Designing a minibinder for a Sel1 repeat-containing protein

The starting design is a helical minibinder of 67 residues that rests its first two helices against a mostly helical patch of a Sel1 repeat-containing protein from Streptosporangiales. All structures and binding effects described here are computed, not measured.

Target sequence: MGVERDEAKSEALLGEAVKSGLPTACGLFADRLSKQGNFEEARRYYQIAAEGGFTEAMPLLAKWYRDGIGGPPDKVQALRWLLKLIDFGDNSRWREIMSLARSMSDEEIREATRLVDRADEADFLIQKAKR

Starting binder: MDIEEILRKLEKIIFELSDDEMFFRNLELYRRLKKIIKKGGSGSEAGKKLVKEIEEALKIAKEEEKK

Predicted structure:
Amino acid sequence: MGVERDEAKSEALLGEAVKSGLPTACGLFADRLSKQGNFEEARRYYQIAAEGGFTEAMPLLAKWYRDGIGGPPDKVQALRWLLKLIDFGDNSRWREIMSLARSMSDEEIREATRLVDRADEADFLIQKAKR
Amino acid sequence: MDIEEILRKLEKIIFELSDDEMFFRNLELYRRLKKIIKKGGSGSEAGKKLVKEIEEALKIAKEEEKK
Repeated sequence: MGVERDEAKSEALLGEAVKSGLPTACGLFADRLSKQGNFEEARRYYQIAAEGGFTEAMPLLAKWYRDGIGGPPDKVQALRWLLKLIDFGDNSRWREIMSLARSMSDEEIREATRLVDRADEADFLIQKAKR
Repeated sequence: MDIEEILRKLEKIIFELSDDEMFFRNLELYRRLKKIIKKGGSGSEAGKKLVKEIEEALKIAKEEEKK
């Protein structure tokens, strides 16, 4: 009984935080949309969350962009978020980064590195991907 | 040590490394060094610590090359 009323109040508070653009709230809202099968909206709110610095959304977003969940595949966005995780100290995803980069054009790699302020690193990654 | 020389050595190793994990470790050192050079902070405590870290990374990469 009280659990149901608390959940309704919690839903209202989440809705207000999402309207305010709070990154964590947008990530939680996206989780709920995903559980409901509303992947297109979920990807949009995960994107808002990630751009606001909600790092928990970034690895999920990379996968969703790579695999075309919630919209068309987008390797540039997938690589963007994997590279961004390095800024937050997550160096564990280098296999995913290299696998993805090896499937991308030079121009796509340049755009992804530009989006995360790594434009001067693009040539290193491009050359590495060709080997 | 000369910062520009360290930068050139790091760039060379990054282009030559076959190991993907080492590539990303050294690329991150490169990014940190470039930021410090841009800000003029190479003589700072943080800059000196980074230089030592890069010198160790160059030593490790050189030893991997000998394999």

The binder's Glu11, Ile14 and Phe15 in helix 1, with Phe23, Leu27 and Tyr30 in helix 2, gather around the target's Phe124. Binder Phe24 lies against a second nonpolar surface, formed by target Trp94, Ile97 and Met98. Helix 2 also supplies salt bridges, from Asp20 to target Arg102 and Lys128, Glu28 to target Arg118, Arg31 to target Asp87 and Glu121, and Lys34 to target Asp120. Every substitution is made in the current lead, the best binder so far, which at first is this design.

1. Does a candidate with Glu16→Asp and Phe24→Ala at least match the current lead? No, it is predicted to fall short. In helix 2, Ala24 keeps target Trp94 but loses Ile97 and Met98, and neighboring contacts rearrange. In helix 1, Asp16 makes a backbone hydrogen bond to target Arg131, which Glu16 only grazes. Lost nonpolar contact may matter, but the two substitutions' effects cannot be separated.

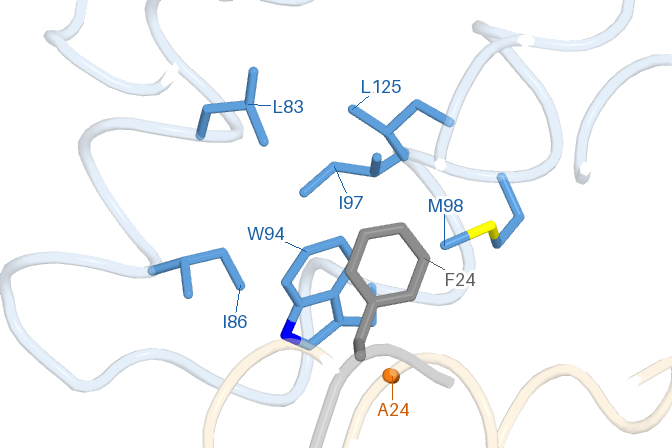
Phe24→Ala near target Trp94, Ile97 and Met98, with the old side chain in gray, the new one in orange and target residues in blue. Each close-up shows one of several predicted models, with close polar atoms joined by dashes; the text goes by what most predictions agree on, which may be fewer bonds.

2. Does binding drop with Ala46→Glu? No, it is predicted to hold about steady. Position 46 is in helix 3, where neither residue keeps any lasting contact with the target, which probably explains the indifference. The current lead retains Ala46.

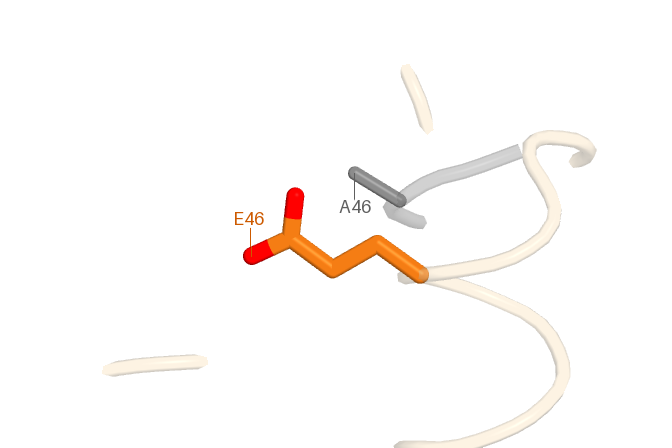
Ala46→Glu, with no target residue near enough to draw.

3. Is binding impaired by Tyr30→Gly together with Arg31→Met? Yes, predicted binding is severely impaired. In the current lead, these helix 2 residues touch target Phe124 and Glu121, and Arg31 also pairs with target Asp87. The candidate cannot be placed reliably. Methionine lacks the charge for salt bridges, while glycine removes a side chain and tends to loosen helices, so either could contribute.

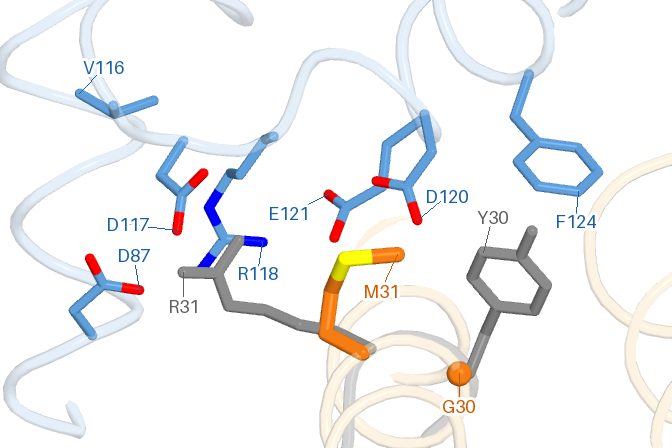
Tyr30→Gly and Arg31→Met, overlaid on the earlier design's pose near target Asp87, Glu121 and Phe124.

4. Is binding stronger or weaker with Arg31→Gln? Much weaker, by prediction. Glutamine still touches target Glu121, but the salt bridges to Asp87 and Glu121 and the hydrogen bond to the target's Asp117 backbone disappear. Binder Glu28 also loses target Ile86 and Arg118. This lone substitution suggests that arginine's reach and positive charge anchor this stretch of helix 2.

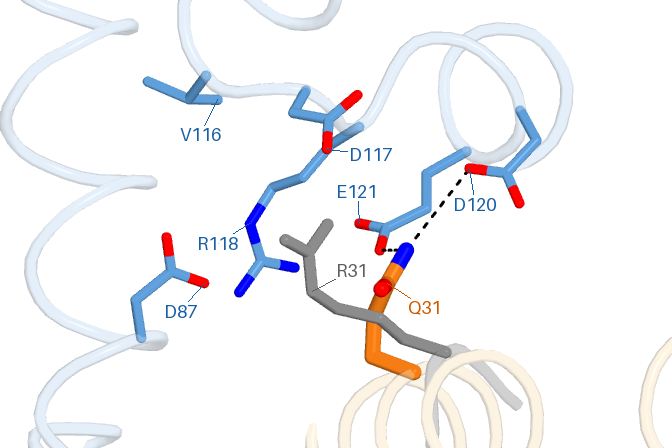
Arg31→Gln beside target Asp87, Asp117, Arg118 and Glu121.

5. Would Phe15→Tyr with Glu21→Asp hurt how the binder sticks? Yes, the pair is predicted to hurt. In helix 1, Tyr15 keeps phenylalanine's contacts with target Phe124, Gln127 and Arg131 but loses Asp123. In helix 2, the shorter Asp21 still touches target Trp94. These small differences do not clearly explain the decline.

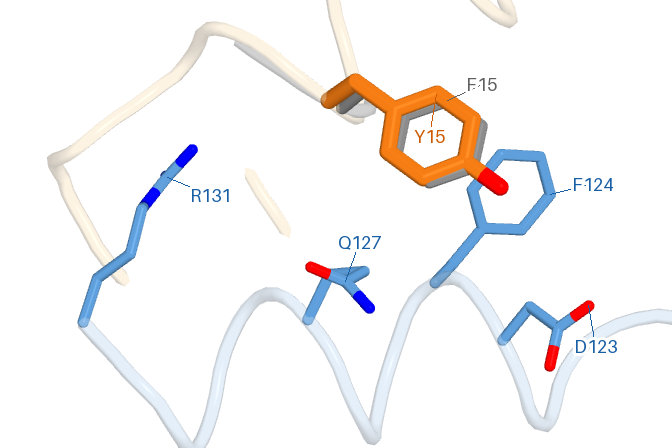
Phe15→Tyr beside target Asp123, Phe124, Gln127 and Arg131.

6. With the current lead as the bar, does a candidate carrying Glu11→Pro and Phe24→Trp clear it? No, its computed binding falls far short. Trp24 keeps phenylalanine's partners and adds target Leu83, Ile86 and Leu125, while Pro11 loses hold of target Phe124. Proline may distort helix 1, or the bulky tryptophan may crowd the interface. Touching more of the target does not guarantee a better design.

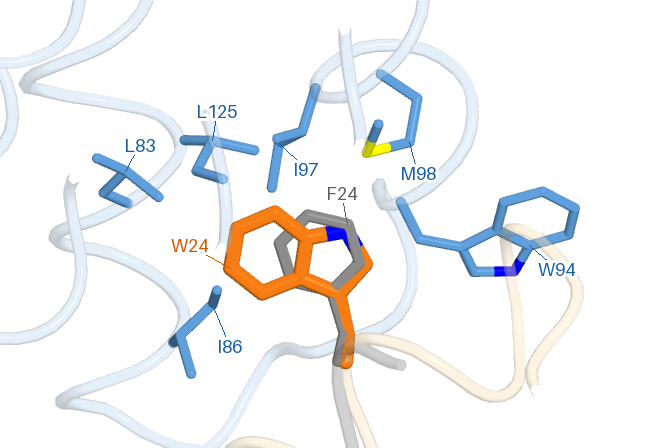
Phe24→Trp among target Leu83, Ile86, Trp94, Ile97, Met98 and Leu125.

7. Consider Phe23→Tyr with Lys34→Asn: does binding drop? Yes, it is predicted to drop steeply. In the current lead, Phe23 nestles against target Phe124, Leu125 and Lys128, and Lys34, further along helix 2, pairs with target Asp120. No dependable arrangement emerges for the candidate. A hydroxyl in largely nonpolar surroundings and the loss of a positive charge are both plausible causes.

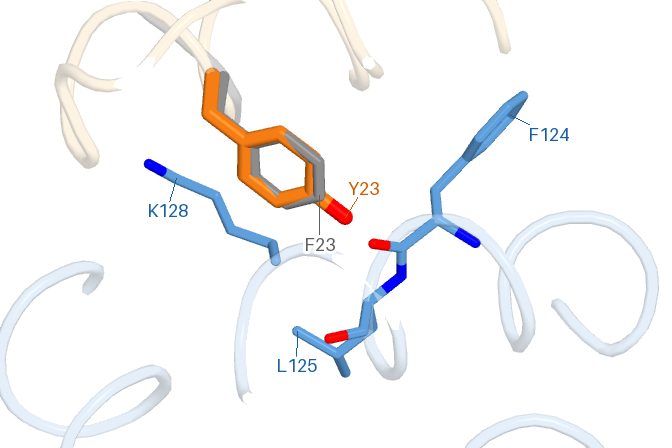
Phe23→Tyr beside target Phe124, Leu125 and Lys128.

8. Do Leu27→Met and Arg31→Tyr impair binding? Yes, modelled binding suffers greatly. Leu27 ordinarily rests against target Glu121 and Phe124 from the middle of helix 2, but the candidate's placement is too uncertain to give new contacts. Tyrosine cannot replace arginine's salt bridges, which fits the glutamine result at position 31, although Met27 may share the blame.

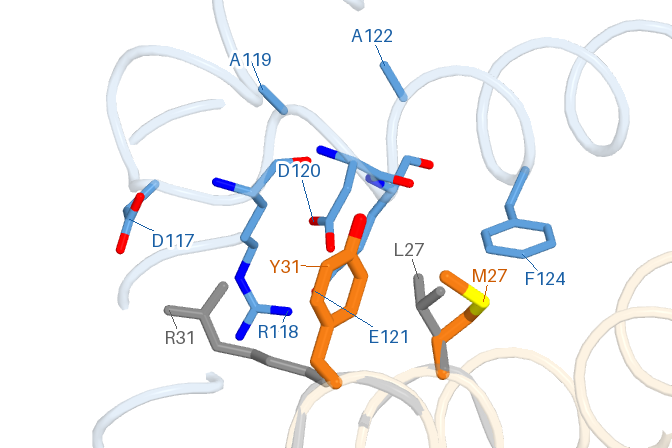
Leu27→Met and Arg31→Tyr, overlaid on the earlier design's pose near target Asp117, Arg118, Glu121 and Phe124.

9. Which word fits binding after Tyr30→Met, stronger or weaker? Neither, as it is predicted to be about equal. Methionine gives up contact with target Glu121 but stays against Phe124, suggesting that an aromatic ring is dispensable here. The current lead keeps Tyr30.

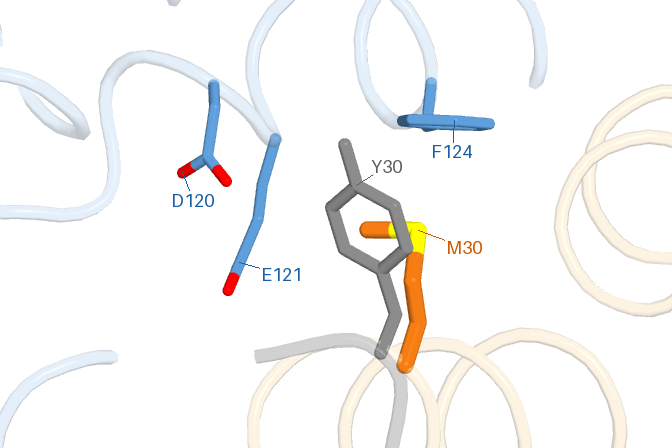
Tyr30→Met beside target Asp120, Glu121 and Phe124.

10. Would Tyr30→Ile hurt the binder's grip? Yes, it is expected to hurt badly. Whereas tyrosine lies against target Glu121 and Phe124, this candidate finds no well-defined position on the target. Since methionine is tolerated, shape is a likelier cause than the missing ring: isoleucine branches close to the backbone and has less reach.

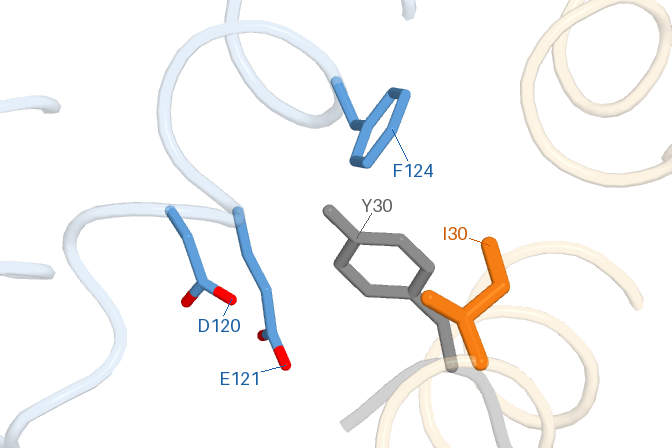
Tyr30→Ile with target Asp120, Glu121 and Phe124.

11. Is a candidate with Tyr30→Arg at least as good as the current lead? Yes, and it is predicted to surpass it. Arg30 keeps the contact with target Phe124 and forms a salt bridge with Asp120. Its long stem and charged tip appear to suit this boundary between nonpolar and acidic surface, even though binder Glu28 now lies near the like-charged target Glu121. This candidate becomes the current lead.

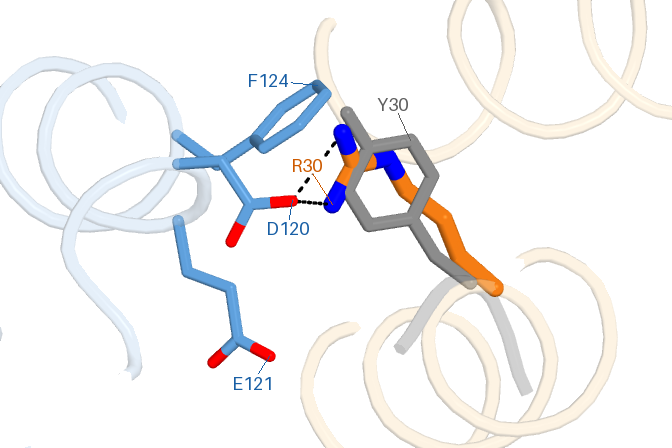
Tyr30→Arg beside target Asp120, Glu121 and Phe124.

12. Does binding fall with Glu11→Val? Yes, computed binding falls sharply. Glu11 leans on target Phe124, and with valine the complex can no longer be modelled with confidence. Valine, like the proline tried here earlier, suits a helix less well than glutamate, so helix 1 may be unsettled as well as short of reach.

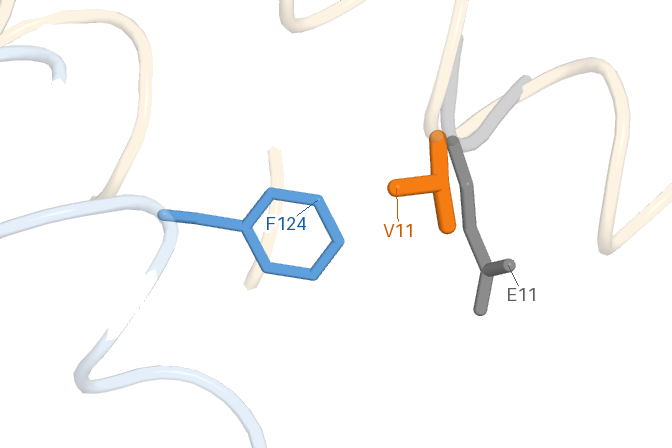
Glu11→Val, overlaid on the earlier design's pose near target Phe124.

13. Is binding impaired by Ser18→Gln plus Phe23→Tyr? Yes, heavily, according to the prediction. In the binder's loop, Gln18 retains serine's backbone hydrogen bond to target Lys128, and Leu17 gains one. Tyr23 hydrogen-bonds to the backbone of target Phe124 and Leu125 but loses phenylalanine's packing against Leu125. Both candidates containing Tyr23 fare poorly, which casts suspicion on the hydroxyl, though neither isolates it.

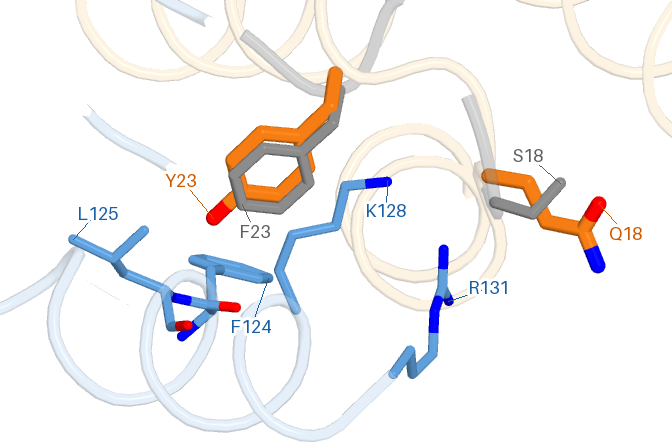
Ser18→Gln and Phe23→Tyr near target Phe124, Leu125, Lys128 and Arg131.

14. Do Glu21→Phe and Arg30→Met leave binding stronger or weaker? Weaker, as modelled. Phe21 touches target Trp94, as glutamate does. Met30 stays against target Phe124 but forfeits the salt bridge to Asp120. That loss is a likely cause, since methionine only matches the tyrosine that arginine outperforms, but Phe21 may also contribute.

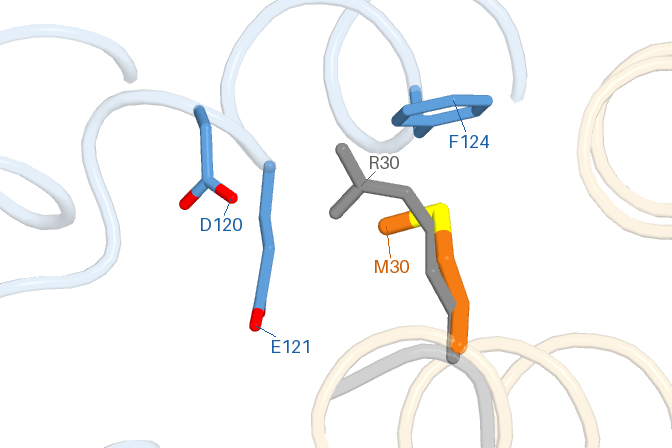
Arg30→Met beside target Asp120, Glu121 and Phe124.

15. Would Phe15→Lys with Phe24→Gly hurt how the binder sticks? No, the pair is actually predicted to help. Lys15 keeps target Phe124 and the backbone hydrogen bond to Arg131, letting go of Gln127. Gly24 loses target Ile97 and Met98 and only brushes Trp94. Binder Leu27 and Glu28 now meet that tryptophan, while binder Asp20 and Glu21 leave it, and Glu21 forms a salt bridge with target Arg95. Helix 2 may be settling into the vacated space, but Ala24 brings some of the same shifts in a poorer candidate, so neither substitution earns the credit alone. Both pass into the current lead.

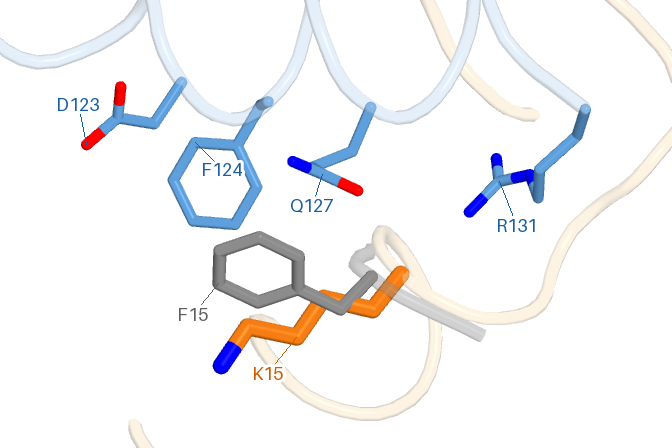
Phe15→Lys beside target Asp123, Phe124, Gln127 and Arg131.

16. Does a candidate with Lys15→Leu and Glu28→Val measure up to the current lead? Yes, it is predicted to roughly match it. Leu15 preserves lysine's contacts with target Phe124 and Arg131. Val28 keeps target Trp94 and loses Ile86 and the Arg118 salt bridge, but it also removes a negative charge near target Glu121, so the effects may offset each other. Neither substitution is carried forward.

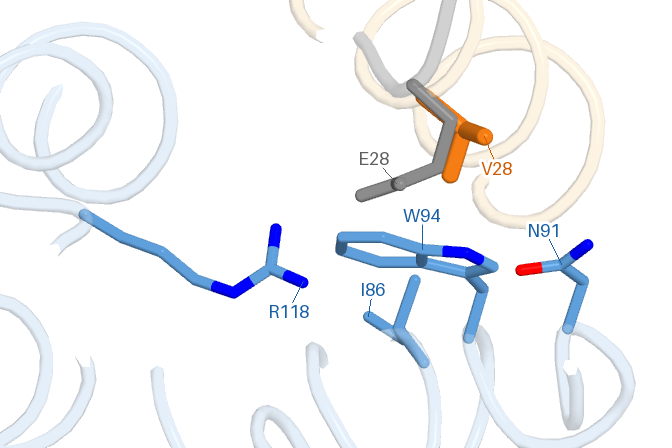
Glu28→Val near target Ile86, Asn91, Trp94 and Arg118.

The best design overall carries Phe15→Lys, Phe24→Gly and Tyr30→Arg. It is predicted to bind far better than the starting design, and its interface is modelled with confidence.

Final binder: MDIEEILRKLEKIIKELSDDEMFGRNLELRRRLKKIIKKGGSGSEAGKKLVKEIEEALKIAKEEEKK

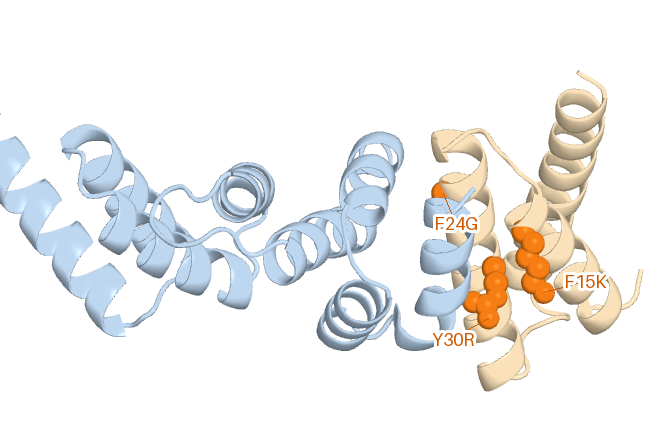
The whole final complex, with the target in pale blue, the binder in pale orange and side chains that differ from the start as orange spheres.

What does this target want from a binder? The predictions favor long, positively charged side chains facing its acidic patch, with binder Arg31 at target Glu121 and binder Arg30 and Lys34 at target Asp120. Single substitutions directly support both arginines. Acidic binder residues complete the pattern, with Asp20 at target Arg102 and Lys128 and Glu21 at target Arg95, while the salt bridge from binder Glu28 appears negotiable.

The predictions also favor keeping target Phe124 enclosed by the binder's nonpolar Ile14, Phe23 and Leu27 and the side chains of Glu11, Lys15 and Arg30. Binder positions 15 and 24 need not be aromatic, as lysine and glycine do better there as a pair. The changes to avoid in the binder are removing the charge at 31, placing valine at 11 or isoleucine at 30 and, less certainly because they come only in pairs, proline at 11, tyrosine at 23 and tryptophan at 24.